Researcher: The site on this target, an ASCH domain-containing protein from Weeksellaceae, mixes hydrophobic side chains with acidic loop residues and polar backbone. A binder has to cover the greasy parts without leaving polar groups buried and unpaired. Ours is a nanobody, numbered sequentially like the target rather than by an antibody scheme.

The target is: MKKQLYLVLQKQWFNEILAGTKTEEYRNFTDHFINRLCILDEKEEIIGFKDYETVKFQMGYNKDAPQMIVECKKIYIAQDDGVEEKDLKPEHFFFVIVLGKILERKNC

The starting binder is: EVQLVESGGGLVQPGGSLRLSCAASGFSIRLYIMSWVRQAPGKGLEWIGRIGILGGTDYNPSLESLVTISRDNSKNTLYLQMNSLRAEDTATYYCARKDLYSPNDGLYGFDYWGQGTTVTVSS

A model of the two together, with the target as the first chain:
């Protein structure tokens, strides 16, 4: 059973999480992330979020890239500000991953 | 502040129809699973059904032929259409918001409830 989410970050965002100044991470509301973050029923309706306990972050794709394991407090869906209901499109939604304590570090 | 306010209840004859409304404020109903639950006098809570974030519906099998849940996201309002009403459908009807962060399924996974609206089916 997977209780750990794996995400790759650019250096700036990785370092901000490591420093404790960035406490949320975002992902676009796409089929890819719906499948990774949500529990779906047989009709493909979102019925909940997967119970991730931690997020493993990696800085880029280089060999021996820095990594950290950070607590995952919750996941929710948000929408862009200032878009009226009649104008809403899938691109106006995103996942919010709320972060907690840094539990482990590697190469950082 | 999150609020849910049901309306549209009242007295209706057996065989009749009624549409209940649940006006939501403080959040967007399109971002949550919204449910209808009822409680007949002296009875426990009975789940009626839900509408999900993507718009799909699911119903208590015993009520599926009698009810339809819908929403109007632009009005931030949830609806329950009830048809062919019977005396046993007399109850207080509540709308409720599903707490998607709770690990528990079932009737008690709701973080906000409305005050309820009472439907009485009587000749």
């Amino acid at each position: 059973m997977k209780k750990q989410l794996y995400l790759v970050l650019q250096k700036q965002w990785f370092n901000e999480i490591l420093a404790g100044t960035k406490t949320e991470e975002y992902r676009n509301f796409t089929d890819h992330f719906i499948n990774r973050l949500c529990i779906l029923d047989e009709k493909e309706e979102i019925i909940g979020f997967k119970d991730y306990e931690t997020v493993k972050f990696q800085m880029g794709y280089n060999k021996d890239a820095p990594q950290m394991i950070v607590e995952c407090k919750k996941i929710y869906i948000a929408q862009d500000d200032g878009v009226e209901e009649k104008d809403l499109k899938p691109e106006h939604f995103f996942f919010v991953i709320v972060l907690g304590k840094i539990l482990e570090r590697k190469n950082c | 502040e999150v609020q849910l306010v049901e309306s549209g209840g009242g007295l209706v004859q057996p065989g009749g129809s009624l549409r209940l409304s649940c006006a939501a404020s403080g959040f967007s109903i399109r971002l949550y699973i919204m449910s209808w639950v009822r409680q007949a006098p002296g009875k426990g809570l009975e789940w009626i059904g839900r509408i999900g974030i993507l718009g799909g519906t699911d119903y208590n099998p015993s009520l599926e032929s009698l009810v339809t849940i819908s929403r109007d996201n632009s009005k931030n309002t949830l609806y329950l259409q009830m048809n062919s009403l019977r005396a046993e459908d007399t109850a207080t009807y509540y709308c409720a918001r599903k707490d998607l962060y709770s690990p528990n399924d079932g009737l008690y996974g709701f973080d906000y409830w409305g005050q309820g609206t009472t439907v009485t089916v009587s000749s």

How do they meet?

Modeller: Every structure and outcome here is a computed prediction, untested by experiment. In the binder's CDR1, R30 forms a salt bridge with target E85, while L31 and I33 rest on hydrophobic strand residues. CDR2 lies along the loop around target E45, and CDR3 reaches target F49 and K74. Each design is compared with the parent sequence, meaning the best one so far.

Researcher: True or false: the binder with G52F binds less tightly than the parent sequence.

Modeller: False; it is predicted to bind more tightly, and G52F is carried forward. The CDR2 glycine only grazes target E45, whereas phenylalanine lies against E45 and I47. The binder shifts, losing its R50 salt bridge to target D41 and its I53 contacts with target E45 and I77. The surface buried by the ring presumably outweighs those losses.

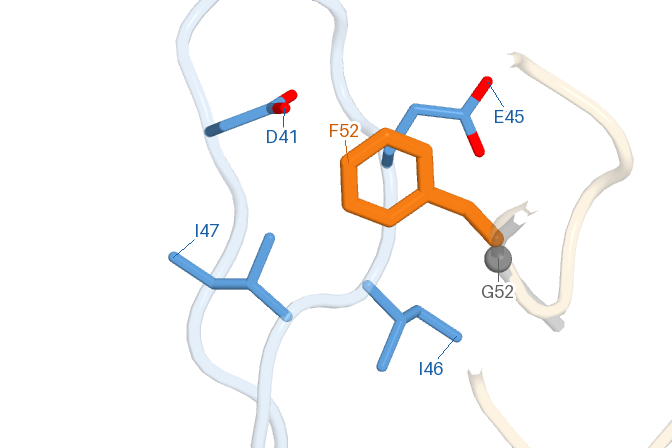
G52F beside target D41, E45, I46 and I47, with the old residue gray, the new one orange and the target's residues blue. Here and below, any dashes link polar atoms that lie close in one sampled model; only those that persist from model to model count as bonds in the text.

Researcher: Tell me plainly whether Y101R helps or harms binding.

Modeller: Neither, really, in the prediction, so the parent sequence stays. The CDR3 tyrosine touches target F49 and I75 and hydrogen-bonds to the I75 backbone; arginine merely brushes target K89. New contacts from binder I53 to target F93 and binder L100 to target P90 may compensate.

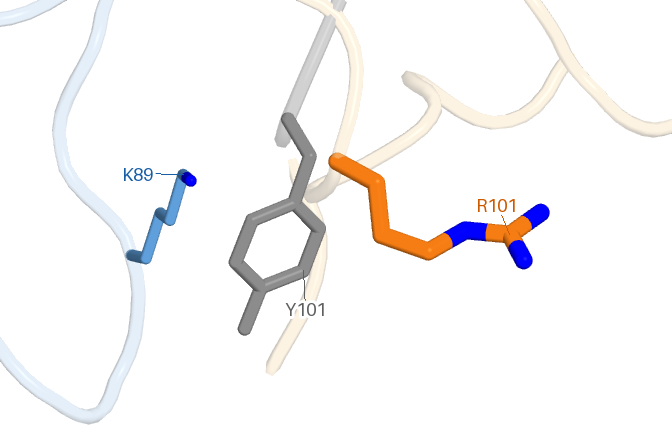
Y101R near target K89, with the old binder laid onto the new pose.

Researcher: Does the L31A/F52Y design lose affinity?

Modeller: Yes, much of its predicted affinity is lost, and neither mutation is kept. In the parent sequence, L31 covers target I77, A78 and F93, and F52 covers target E45 and I47. This design has no reliable placement, so its contacts are unknown. Alanine removes hydrophobic bulk and tyrosine adds a hydroxyl, and either could be responsible.

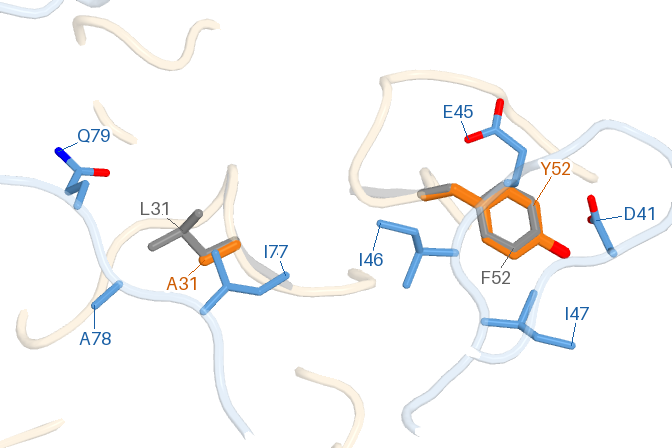
L31A/F52Y laid onto the parent's pose, near target E45, I47, I77 and A78.

Researcher: Does I53V bind less well than the parent sequence?

Modeller: Yes, it is expected to bind less well, so isoleucine stays. Binder I53, in CDR2, leans on target I46. Valine is a carbon shorter and might not reach, but the modelled pose is too uncertain to confirm that.

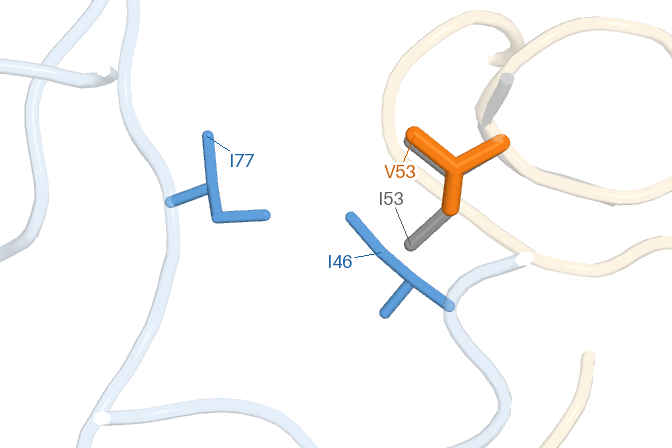
I53V laid onto the parent's pose, near target I46 and I77.

Researcher: What is the expected binding outcome of Y101N/F110L?

Modeller: Probably much improved binding, and both CDR3 mutations join G52F in the parent sequence. Asparagine keeps tyrosine's hydrogen bond to the target I75 backbone but rests against target K74 instead of F49 and I75. The pose shifts, and binder L100 gains contact with target G48 and a backbone-to-backbone hydrogen bond with target F49. A smaller residue at 101 may let the loop settle against the strand. Neither residue at binder position 110 touches the target steadily, but that change could reshape the loop, so the credit belongs to the pair.

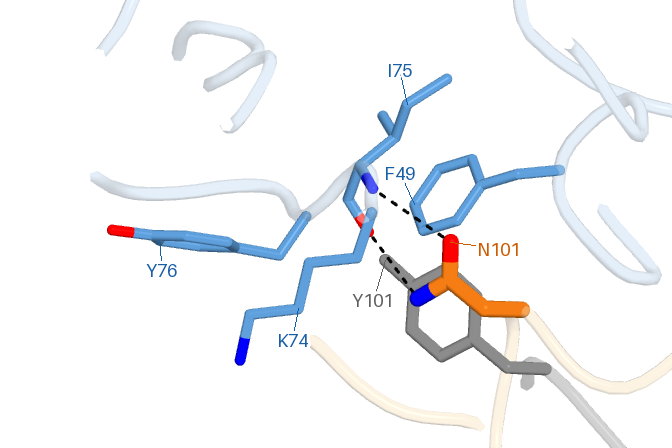
Y101N with target F49, K74, I75 and Y76.

Researcher: Should I prioritize F52H when choosing which binders to make?

Modeller: No, deprioritize it; predicted binding falls sharply. Histidine keeps phenylalanine's contact with target E45 but loses I47, suggesting that a smaller, polar ring suits this hydrophobic spot poorly. Binder D58 also gains a salt bridge with target K43, though it comes close to the like charge of target D41.

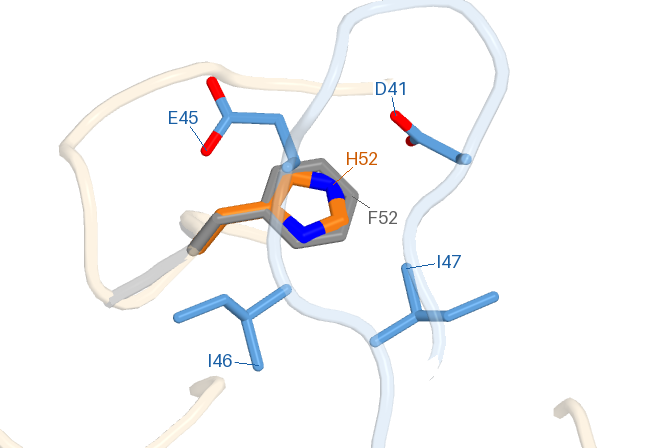
F52H with target D41, E45, I46 and I47.

Researcher: True or false: F52Y/N101Y binds less tightly than the parent sequence.

Modeller: True, far less tightly as modelled, so it is set aside. Binder Y52 still meets target E45 and I47. Binder Y101 retains target K74 and the bond to the I75 backbone, and adds F49, while binder N104 picks up target I47. These contacts do not explain the drop, and the mutations' effects cannot be separated.

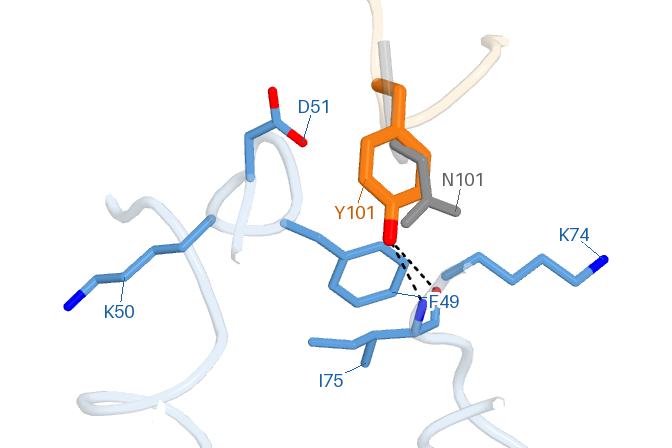
N101Y with target F49, K50, D51, K74 and I75.

Researcher: Plainly, does N101W help or harm binding?

Modeller: It harms predicted binding, so asparagine stays. Tryptophan preserves the contact with target K74 and the hydrogen bond to the I75 backbone, and adds target F49 and Y76. Touching more residues need not mean fitting better; the large ring may be awkward for the loop, although the contacts show no clear cause.

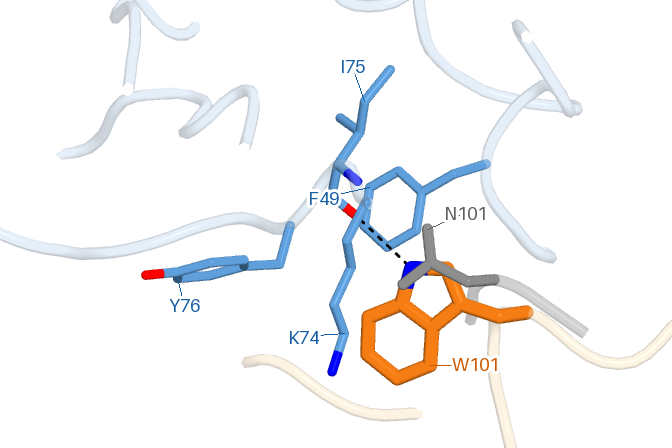
N101W with target F49, K74, I75 and Y76.

Researcher: Does L54I lose affinity for the target?

Modeller: Yes, the computed loss is large, and leucine is retained. Binder L54, in CDR2, nestles against target F29 and I46, whereas isoleucine only skims target E44 and E45. The two are equal in size, so shape is the likely issue: isoleucine branches next to the backbone, and leucine one carbon farther out.

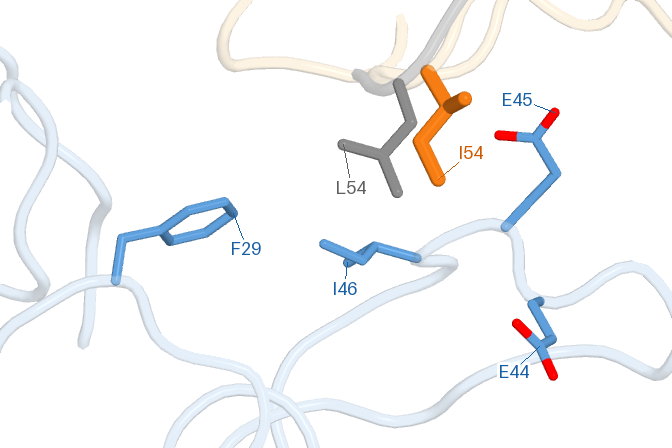
L54I with target F29, E44, E45 and I46.

Researcher: Does R30L bind less well than the parent sequence?

Modeller: Yes, less well by prediction, so it is not adopted. Arginine pairs its charge with target E85 and also lies against target L88 and F93. Leucine keeps only L88. Binder L31 gains target Q79, and binder N73 hydrogen-bonds to the target E85 backbone, but apparently these do not make up the difference.

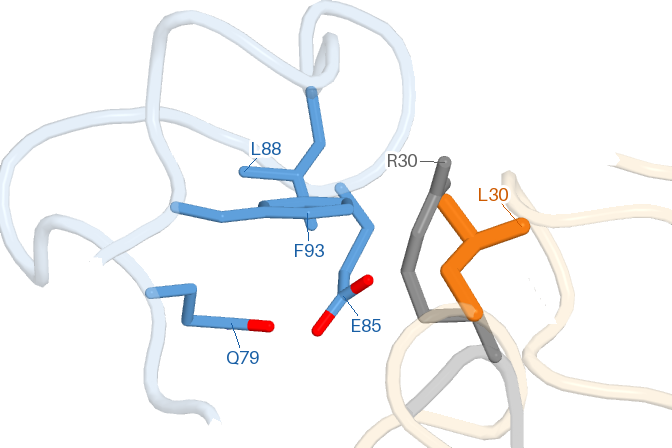
R30L with target Q79, E85, L88 and F93.

Researcher: What should I expect from L54V?

Modeller: Greatly diminished binding is expected, and the parent sequence stands. The binder adopts a different pose, with valine on target F93 instead of leucine's partners, F29 and I46. Like isoleucine, valine branches beside the backbone, which supports the idea that this patch needs leucine's shape.

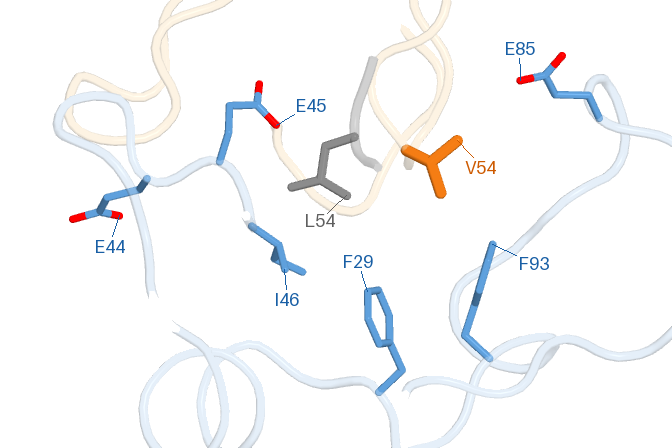
L54V with target F29, E44, E45, I46, E85 and F93.

Researcher: Should N101L be a priority to make?

Modeller: No, pass it over; modelled binding falls steeply. Leucine is close to asparagine in size, but its side chain cannot hydrogen-bond. The bond to the target I75 backbone and the K74 contact both disappear, and in a different pose leucine hardly reaches target K89. Losing the polar group plausibly matters, though tryptophan shows that keeping the bond is not sufficient.

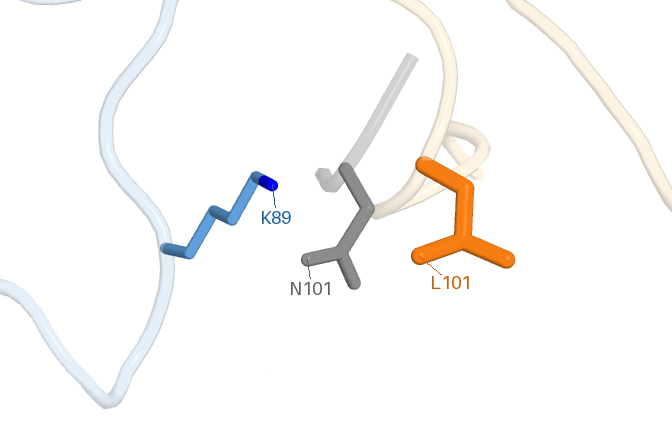
N101L near target K89, with the old binder laid onto the new pose.

Researcher: True or false: I33L/L100R binds less tightly than the parent sequence.

Modeller: True; predicted binding is far weaker, and neither mutation is kept. Binder I33 normally sits on target I47, while L100 lies along target G48 and F49 with its backbone hydrogen bond. The design docks differently, with L33 against target K86 and R100 just brushing target K89. Altered branching at 33, a charge at 100, or both could disrupt the hydrophobic fit.

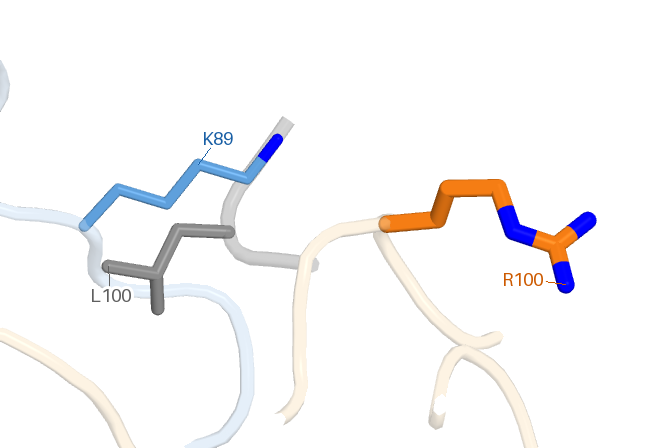
L100R near target K89, with the old binder laid onto the new pose.

Researcher: Tell me whether R30M helps or harms.

Modeller: It harms computed binding, so arginine remains. Methionine keeps the contacts with target L88 and F93, and binder L54 gains target P90, but the salt bridge to target E85 is gone. Leucine at 30 loses it too, which suggests that the charge itself contributes.

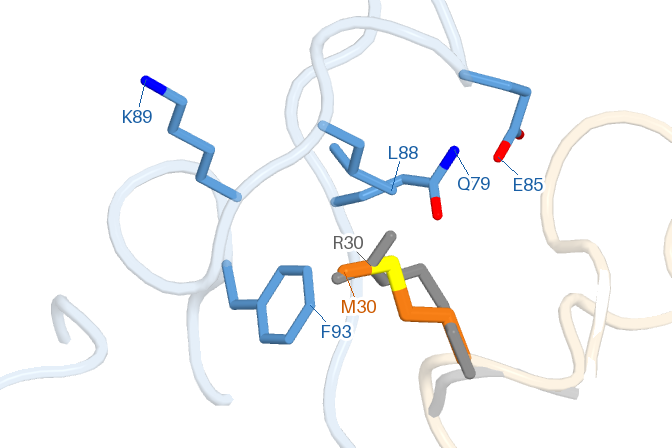
R30M with target Q79, E85, L88, K89 and F93.

Researcher: Does K98W cost the binder affinity?

Modeller: Yes, a great deal of predicted affinity, so lysine stays. Both side chains at this CDR3 position scarcely touch target I47, so the contacts offer no explanation. The bulky ring might disturb the loop's own conformation.

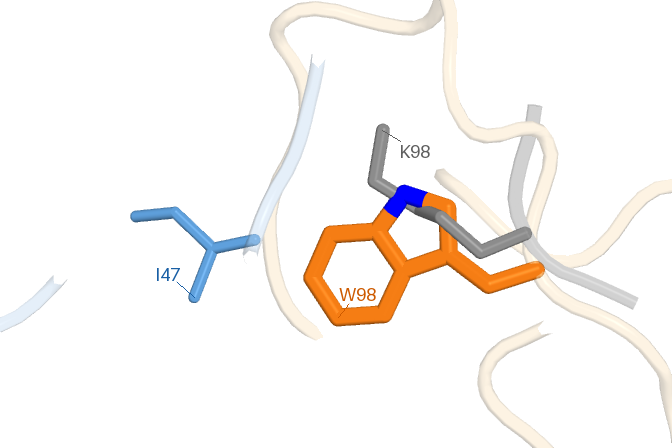
K98W with target I47.

Researcher: Does L31I/N101Y bind less well than the parent sequence?

Modeller: Yes, it is predicted to bind far less well and is dropped. In the parent sequence, L31 fits against target I77, A78 and F93, and N101 meets target K74 and the I75 backbone. No trustworthy pose emerges for the replacements. Changed branching at 31 and added bulk at 101 are both possible causes.

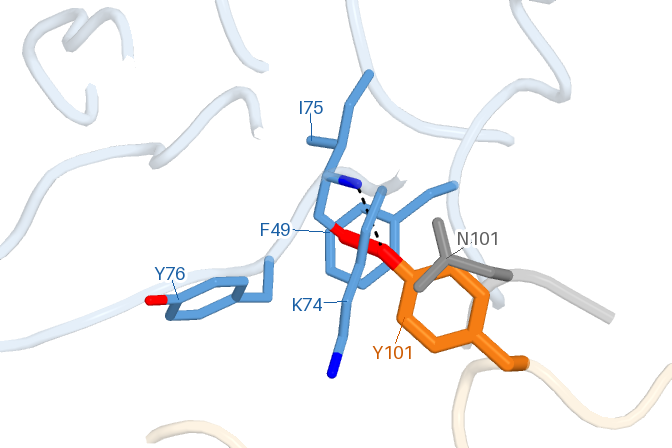
N101Y with target F49, K74, I75 and Y76.

Researcher: Which design comes out best overall?

Modeller: G52F/Y101N/F110L, which is predicted to bind far better than the start, with moderate confidence in its interface.

Its sequence is: EVQLVESGGGLVQPGGSLRLSCAASGFSIRLYIMSWVRQAPGKGLEWIGRIFILGGTDYNPSLESLVTISRDNSKNTLYLQMNSLRAEDTATYYCARKDLNSPNDGLYGLDYWGQGTTVTVSS

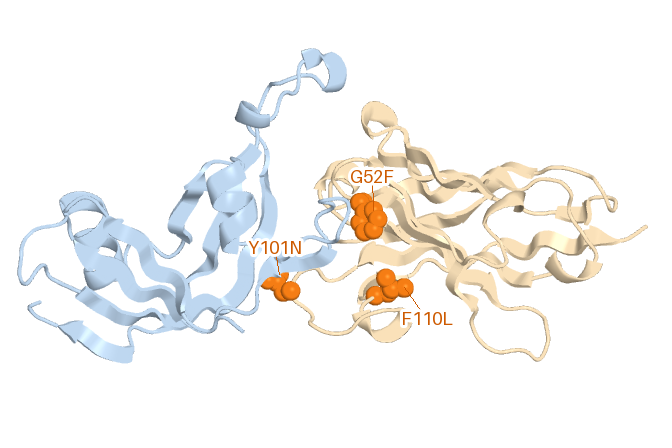
The whole final complex, with the target pale blue, the binder pale orange and the side chains that differ from the start as orange spheres.

Researcher: What does this target want from a binder?

Modeller: The predictions favor closely fitted hydrophobic side chains: binder F52 on target E45 and I47, I53 on target I46, and L54 on target F29 and I46. Binder L31, I33 and L100 extend that cover across the target's strands, though their replacements appear only in paired mutations.

Around these, the predictions favor specific polar partners. Arginine at binder 30 offers a charge for target E85 and a long side chain for L88 and F93. A small hydrogen-bonding residue, asparagine, suits binder 101 beside the target I75 backbone, in a loop that also carries L110 and pairs the L100 backbone with target F49.

They argue against glycine or histidine at binder 52, valine at 53, branching next to the backbone at 54, neutral hydrophobic residues at 30, tryptophan at 98, and leucine or tryptophan at 101. Shape and polar pairing appear to matter more here than added hydrophobic bulk.